The target is FdtC from Enterobacterales, possibly a single domain of it: MLKLVEYDRTFLDLSMKWLSDPEIASLVMVPSFTKVQQECFFNSLPTRENYYIKGLIYNGYPIGAAGIKNIYKEKGEYWGYIGEKQFWGKGIGKDIIRLIINNAKILGLTSLYLNVHRDNERAQKLYEKYGFIRMSVRGSVILMERSI

The starting design is a 90-residue minibinder: MTLRERAEKIFIEFMAYLSKKDPEFKSGMKKNRYSKEKIIKFLERKLKKYAKRKGISEEMYQEILKVLREYVRTLPSNPAFFFFFFGLDQ

Here is the predicted structure of the unmutated complex.
Amino acid sequence: MLKLVEYDRTFLDLSMKWLSDPEIASLVMVPSFTKVQQECFFNSLPTRENYYIKGLIYNGYPIGAAGIKNIYKEKGEYWGYIGEKQFWGKGIGKDIIRLIINNAKILGLTSLYLNVHRDNERAQKLYEKYGFIRMSVRGSVILMERSI
Amino acid sequence: MTLRERAEKIFIEFMAYLSKKDPEFKSGMKKNRYSKEKIIKFLERKLKKYAKRKGISEEMYQEILKVLREYVRTLPSNPAFFFFFFGLDQ
Repeated sequence: MLKLVEYDRTFLDLSMKWLSDPEIASLVMVPSFTKVQQECFFNSLPTRENYYIKGLIYNGYPIGAAGIKNIYKEKGEYWGYIGEKQFWGKGIGKDIIRLIINNAKILGLTSLYLNVHRDNERAQKLYEKYGFIRMSVRGSVILMERSI
Repeated sequence: MTLRERAEKIFIEFMAYLSKKDPEFKSGMKKNRYSKEKIIKFLERKLKKYAKRKGISEEMYQEILKVLREYVRTLPSNPAFFFFFFGLDQ
């Protein structure tokens, strides 16, 4: 049902729509970027070694993106979102986490961490259910971590 | 296509060129990571050489400089997001 696919221009274009939604942007804590900045980001992807990004396909529909960033010394930072709101609340978030954890194992990571806004209670509950533990709080951002 | 739009396309190509072909790009960005103005100066030196090699007119070069400065100055100030865009280590 849910698949990780290469992050191509389809996902770049959709991400501009998804992240322009204030509800999504605030939940994922992603700042606004210009079109030129987005294009430079996209063109840099083939040369990145410490950054892993995939498009999310659910039943043939592009719905979001997820990955691992800041990969260093067997640790990495999980991130992901569902940009198509009609797919929220369907249990897809757990499948995203499981797929990314599997890829972290293949990459040789021994732990994943993430940063989540304290107002994003849905994501916090999901991460706790899948083994992430609250490690610290800095302002409105909660650091969570799990072993692999 | 306007002068600005052409400058933006060239700037995007220039940044792709640096990331793929310039051995000093990653280290120069990391060295200057705490100052947008130092990042701008580093990129301007690279752009000057690139523009000369490509035969870019003075009028176009000045427009690309405006794109470059705006690009860097509008990046988020938080270093984590700044480094995120360039794929740099912490």

The site on FdtC centers on a helix bearing Val36, Gln37, Glu39, Cys40, Phe41, Asn43, Ser44 and Thr47. Loop residues Pro31, Phe33, Arg48 and Asn50 flank it, with Tyr51 on a strand. The binder meets this surface with helices 1, 4 and 5 and nearby loops.

Every structure and outcome here is computed, and none is measured in an assay. Each mutant is compared with the baseline, the best design so far. Swaps are always in the binder.

With glutamate in place of Lys49 and serine in place of Phe83, does the mutant lose or gain affinity? It is predicted to gain. Neither position, in helices 3 and 5 respectively, holds a steady target contact before or after. Binder Leu75 picks up target Phe33, but the contacts explain little. Both swaps enter the baseline.

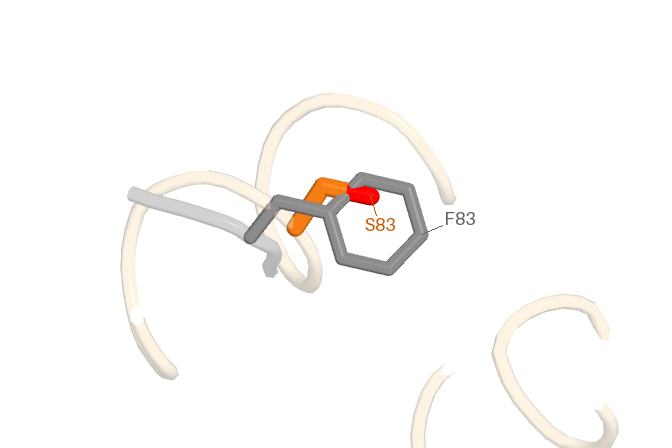
Serine in place of Phe83, with the old side chain gray and the new orange; target residues, blue in close-ups, are too distant to appear. Only one of the repeated predictions is pictured each time, with dashes for its possible hydrogen bonds; the text follows the consensus of the predictions, so the two can differ.

Should we expect phenylalanine in place of Val67 and glutamine in place of Phe84 to change binding? Yes, greatly for the worse in the model, which finds no convincing placement. Val67, in helix 4, only grazes target Val36. Phe84, in helix 5, rests on target Phe41, Tyr51 and Lys69, and its backbone bonds to Arg48. Crowding at 67 or lost aromatic packing at 84 could be responsible.

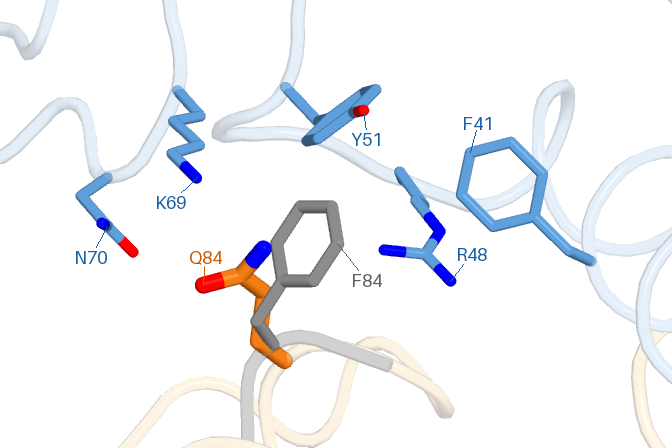
Glutamine in place of Phe84, with target Phe41, Arg48 and Tyr51.

Is binding worse with methionine in place of Lys20 and arginine in place of Phe81? Yes, it is predicted to be worse. In helix 1, methionine only brushes target Thr47, where lysine packs. In helix 5, arginine trades packing on target Pro31 and Phe33 for a hydrogen bond to the Met29 backbone, perhaps a poor exchange on a nonpolar patch. Binder Phe84 also loses target Phe41.

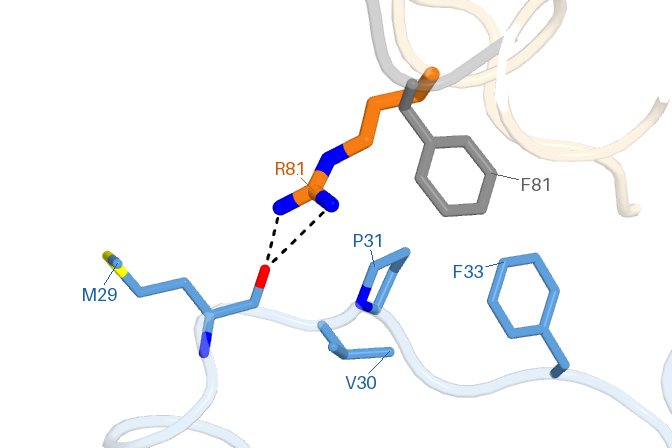
Arginine in place of Phe81, with target Met29, Pro31 and Phe33.

Do tyrosine in place of Val67 and leucine in place of Pro76 improve binding? No, predicted binding is far worse, with no reliable pose. Pro76 lies against target Pro31 in the baseline, and its ring may stiffen the binder's loop. Losing that restraint could matter, as could a bulky ring at 67.

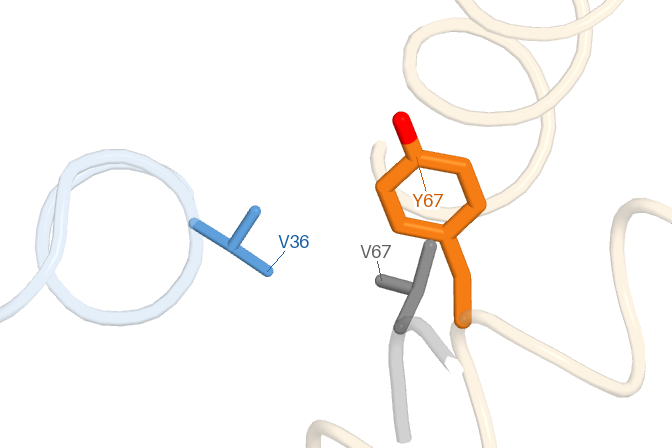
Tyrosine in place of Val67, with target Val36.

Is affinity lost or gained with tyrosine in place of Phe11 and valine in place of Lys20? A great deal is lost, by prediction. These helix 1 positions keep target Val36 and Thr47 respectively, and the tyrosine adds Cys40. However, binder Tyr71 leaves target Cys40 and gains Thr34, while binder Phe85 loses target Phe41. The new tyrosine may displace its neighbors, though neither swap is isolated.

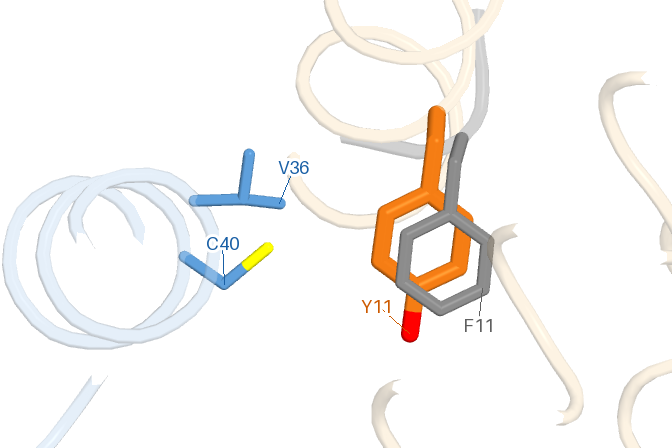
Tyrosine in place of Phe11, with target Val36 and Cys40.

Do isoleucine in place of Glu8 and tyrosine in place of Leu75 leave binding intact? No, the model expects a change for the worse. Position 8, in helix 1, stays on target Val36, and loop position 75 stays on Phe33 and Gln37. Binder Phe81 loses target Phe33, possibly crowded out by the larger tyrosine.

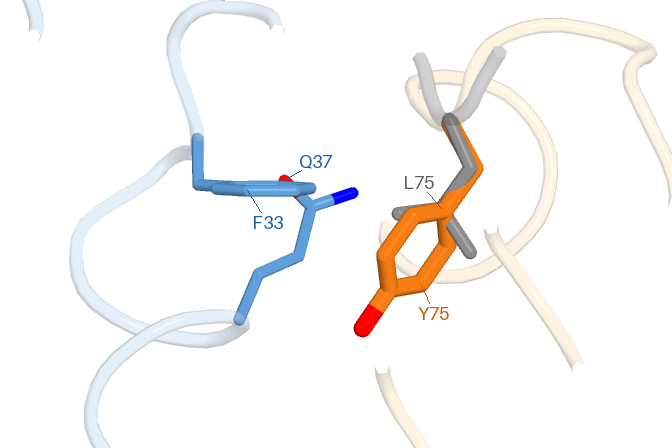
Tyrosine in place of Leu75, with target Phe33 and Gln37.

Is the mutant with leucine in place of Tyr71 and methionine in place of Pro76 a worse binder? Yes, far worse in the prediction. In helix 4, position 71 still touches target Gln37 but loses its backbone hydrogen bond there, along with packing on Cys40. Methionine abandons target Pro31, and binder Thr74 loses its bond to Gln37. New contacts elsewhere, with target Asn43 and Cys40, apparently cannot compensate.

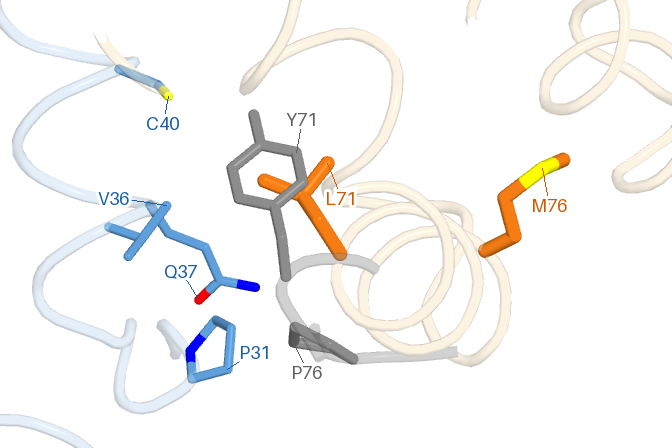
Leucine in place of Tyr71 and methionine in place of Pro76, with target Pro31, Gln37 and Cys40.

Do asparagine in place of Thr74 and tryptophan in place of Phe84 strengthen binding? No, it is computed to weaken. Thr74, in helix 4, hydrogen-bonds to target Gln37, which asparagine scarcely reaches. Tryptophan keeps target Phe41, Tyr51 and the bond to Arg48, exchanging Lys69 for Phe33. Either the missing bond or the larger ring might account for the decline.

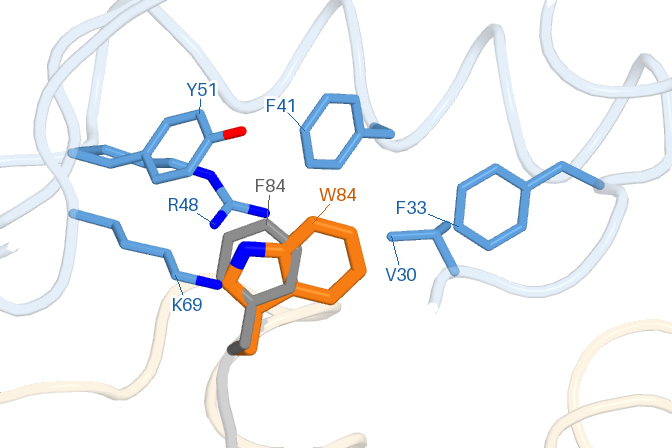
Tryptophan in place of Phe84, with target Phe33, Phe41 and Tyr51.

Does affinity fall or rise with tryptophan in place of Lys20 and glutamine in place of Thr74? Neither, as predicted binding is about the same. Tryptophan keeps target Thr47, adds Pro46 and bonds to the Asn43 backbone. Glutamine loses threonine's bond, only skimming target Thr34 and Gln37. A gain and a loss may cancel, and the baseline stands.

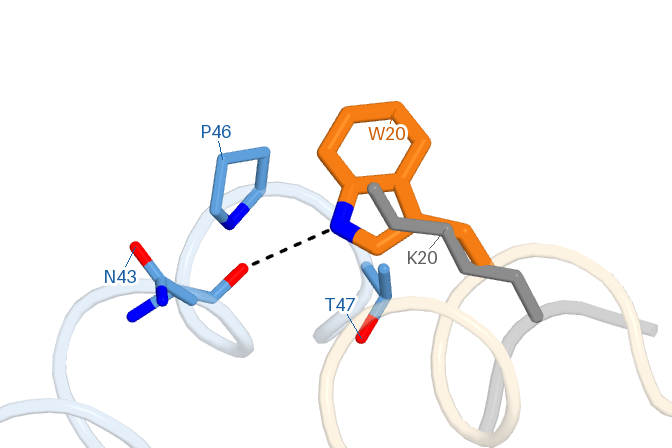
Tryptophan in place of Lys20, with target Asn43, Pro46 and Thr47.

Should phenylalanine in place of Val67 and glutamate in place of Gly87 alter binding? Yes, the prediction is far worse and yields no trustworthy pose. Gly87 sits in a loop just touching target Arg48. Glutamate might seem a good partner for arginine, but it also removes glycine's flexibility. A ring at 67 again accompanies the collapse, making it a suspect.

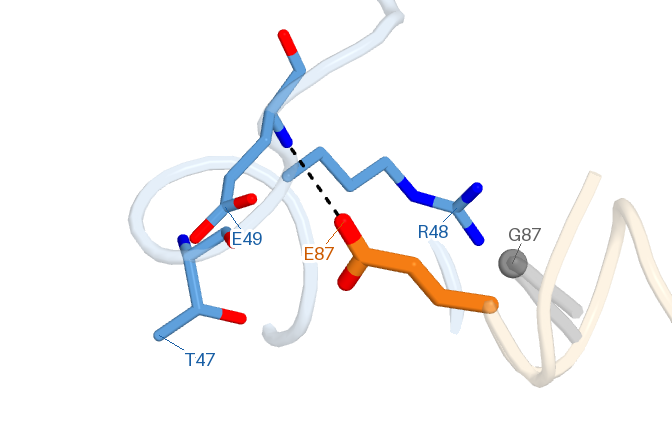
Glutamate in place of Gly87, with target Thr47, Arg48 and Glu49.

Is binding poorer with valine in place of Pro76 and tyrosine in place of Phe81? Yes, modelled binding is poorer, and the binder shifts position. Valine keeps target Pro31, but the ring at 81 leaves Pro31 and Phe33 without finding a steady partner. Binder Leu75 also loses target Phe33. Even similar side chains seem able to unsettle this nonpolar cluster.

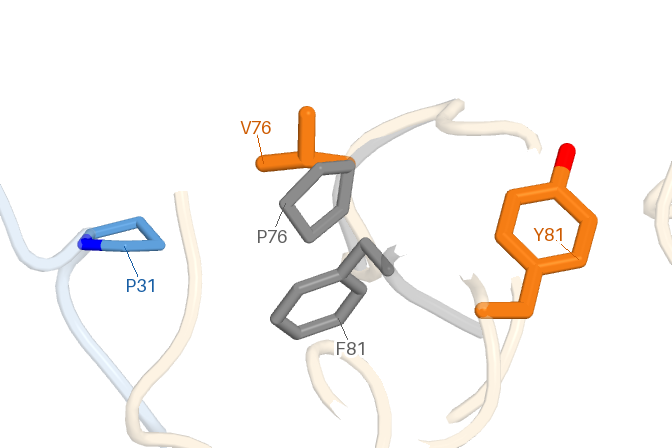
Valine in place of Pro76 and tyrosine in place of Phe81, with target Pro31 and the old binder laid onto the new pose.

Do isoleucine in place of Ser19 and methionine in place of Tyr71 make the binder bind better? Yes, predicted binding goes up. Ser19, in helix 1, has no steady contact, whereas isoleucine reaches target Ser44 and Thr47. Methionine exchanges target Cys40 for Val36 and, unlike the earlier leucine, retains the backbone bond to Gln37. Binder Val67 gains target Val36, while binder Phe81 and Phe84 lose Pro31 and Lys69 respectively. Added nonpolar packing plausibly helps, though the credit cannot be divided. Both swaps join the baseline.

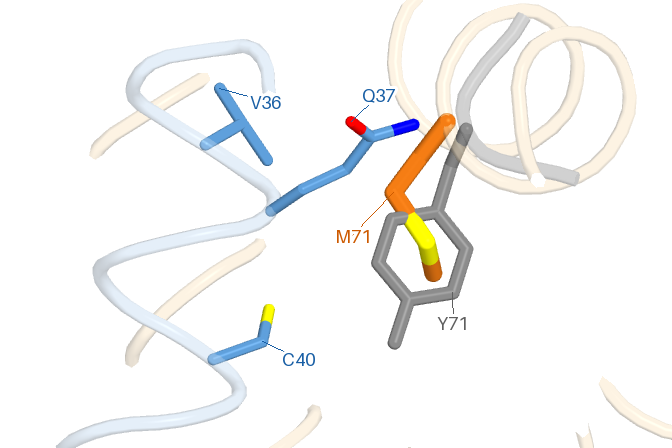
Methionine in place of Tyr71, with target Val36, Gln37 and Cys40.

With valine in place of Ala16 and tyrosine in place of Phe81, is affinity lost or gained? It is predicted to be lost. Position 16, in helix 1, stays on target Asn43. Tyrosine leaves target Phe33 for Pro31 and a bond to the Met29 backbone, while binder Phe85 loses its backbone bond to target Arg48. As with arginine at 81, a new polar contact brings no net benefit.

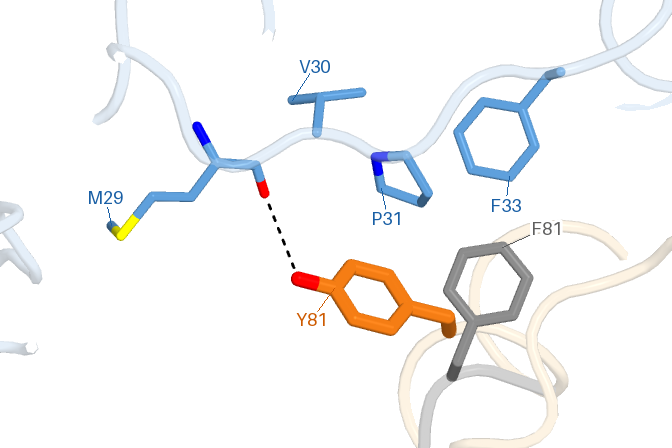
Tyrosine in place of Phe81, with target Met29, Pro31 and Phe33.

Should we expect binding to stay intact with tyrosine in place of both Ile12 and Phe81? No, it is modelled as far worse, with no dependable arrangement. In the baseline, Ile12 of helix 1 fits against target Val36 and Glu39, and Phe81 against Phe33. Other mutants with Tyr81 retain a pose, so excess bulk at 12 may contribute.

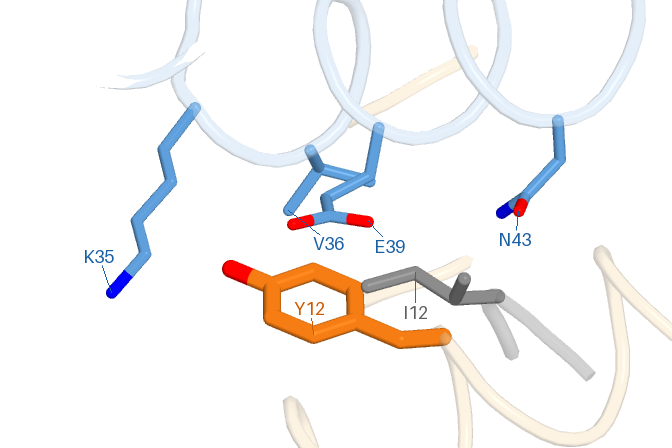
Tyrosine in place of Ile12, with target Val36 and Glu39.

Is binding worse with lysine in place of Glu49 and leucine in place of Phe85? No, it is predicted to be better. Position 49 regains its original residue, still without steady target contact. In helix 5, leucine gives up target Phe41 but keeps Phe33, Gln37 and the backbone bond to Arg48. Binder Ile19 moves from target Thr47 to Cys40, Lys20 gains target Asn43, and Pro76 gains target Phe33, while binder Glu8 and Val67 lose target Val36. The smaller leucine may let the surfaces settle together, though it is not tested alone. The baseline takes both swaps.

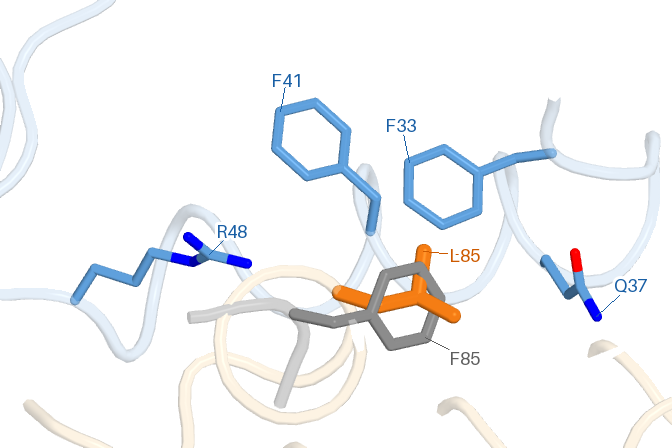
Leucine in place of Phe85, with target Phe33, Gln37, Phe41 and Arg48.

Do proline in place of Ile19 and asparagine in place of Leu85 improve binding? No, computed binding is far worse. Proline, which tends to disrupt helices, loses target Cys40 and Ser44. Asparagine keeps target Phe33 and bonds to the Gln37 backbone, but loses the bond to Arg48. Binder Phe86 also leaves target Cys40. Despite some new contacts elsewhere, both swaps remove nonpolar surface, a likely cost.

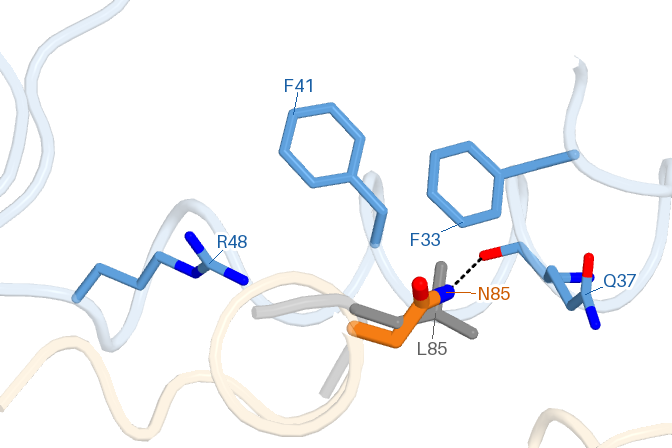
Asparagine in place of Leu85, with target Phe33, Gln37 and Arg48.

The best design carries isoleucine in place of Ser19, methionine in place of Tyr71, serine in place of Phe83 and leucine in place of Phe85. It is predicted to bind far better than the start, with a confidently modelled interface.

Its sequence is: MTLRERAEKIFIEFMAYLIKKDPEFKSGMKKNRYSKEKIIKFLERKLKKYAKRKGISEEMYQEILKVLREMVRTLPSNPAFFSFLFGLDQ

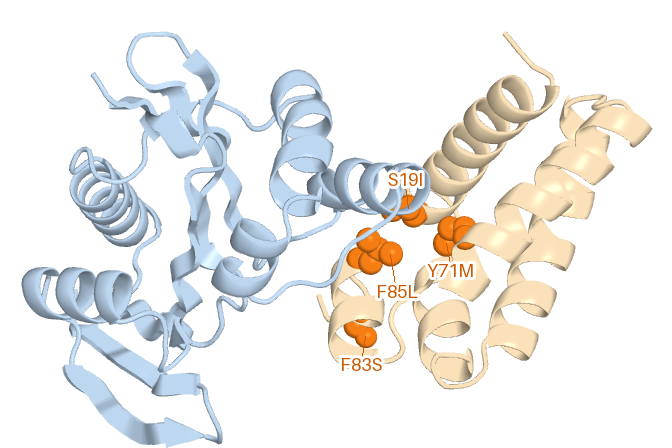
The final complex, target pale blue and binder pale orange, with side chains that differ from the start as orange spheres.

Against FdtC, the predictions favor close nonpolar packing supported by hydrogen bonds. Along helix 1, binder Phe11, Ile12, Met15 and Ile19 cover target Val36, Glu39, Cys40 and Ser44. Target Gln37 is served by a flexible methionine at 71, bonding through its backbone, and a short polar threonine at 74. Binder Pro76 and Phe81 suit the target loop around Pro31. Phenylalanine at 84 and leucine at 85 pack on target Phe41, Tyr51 and Phe33 while their backbones hold Arg48.

The predictions discourage large rings at binder positions 12 and 67, replacing Pro76, polar groups at 81 or 85, and proline within helix 1. Since every swap comes paired with another, these preferences remain inferences.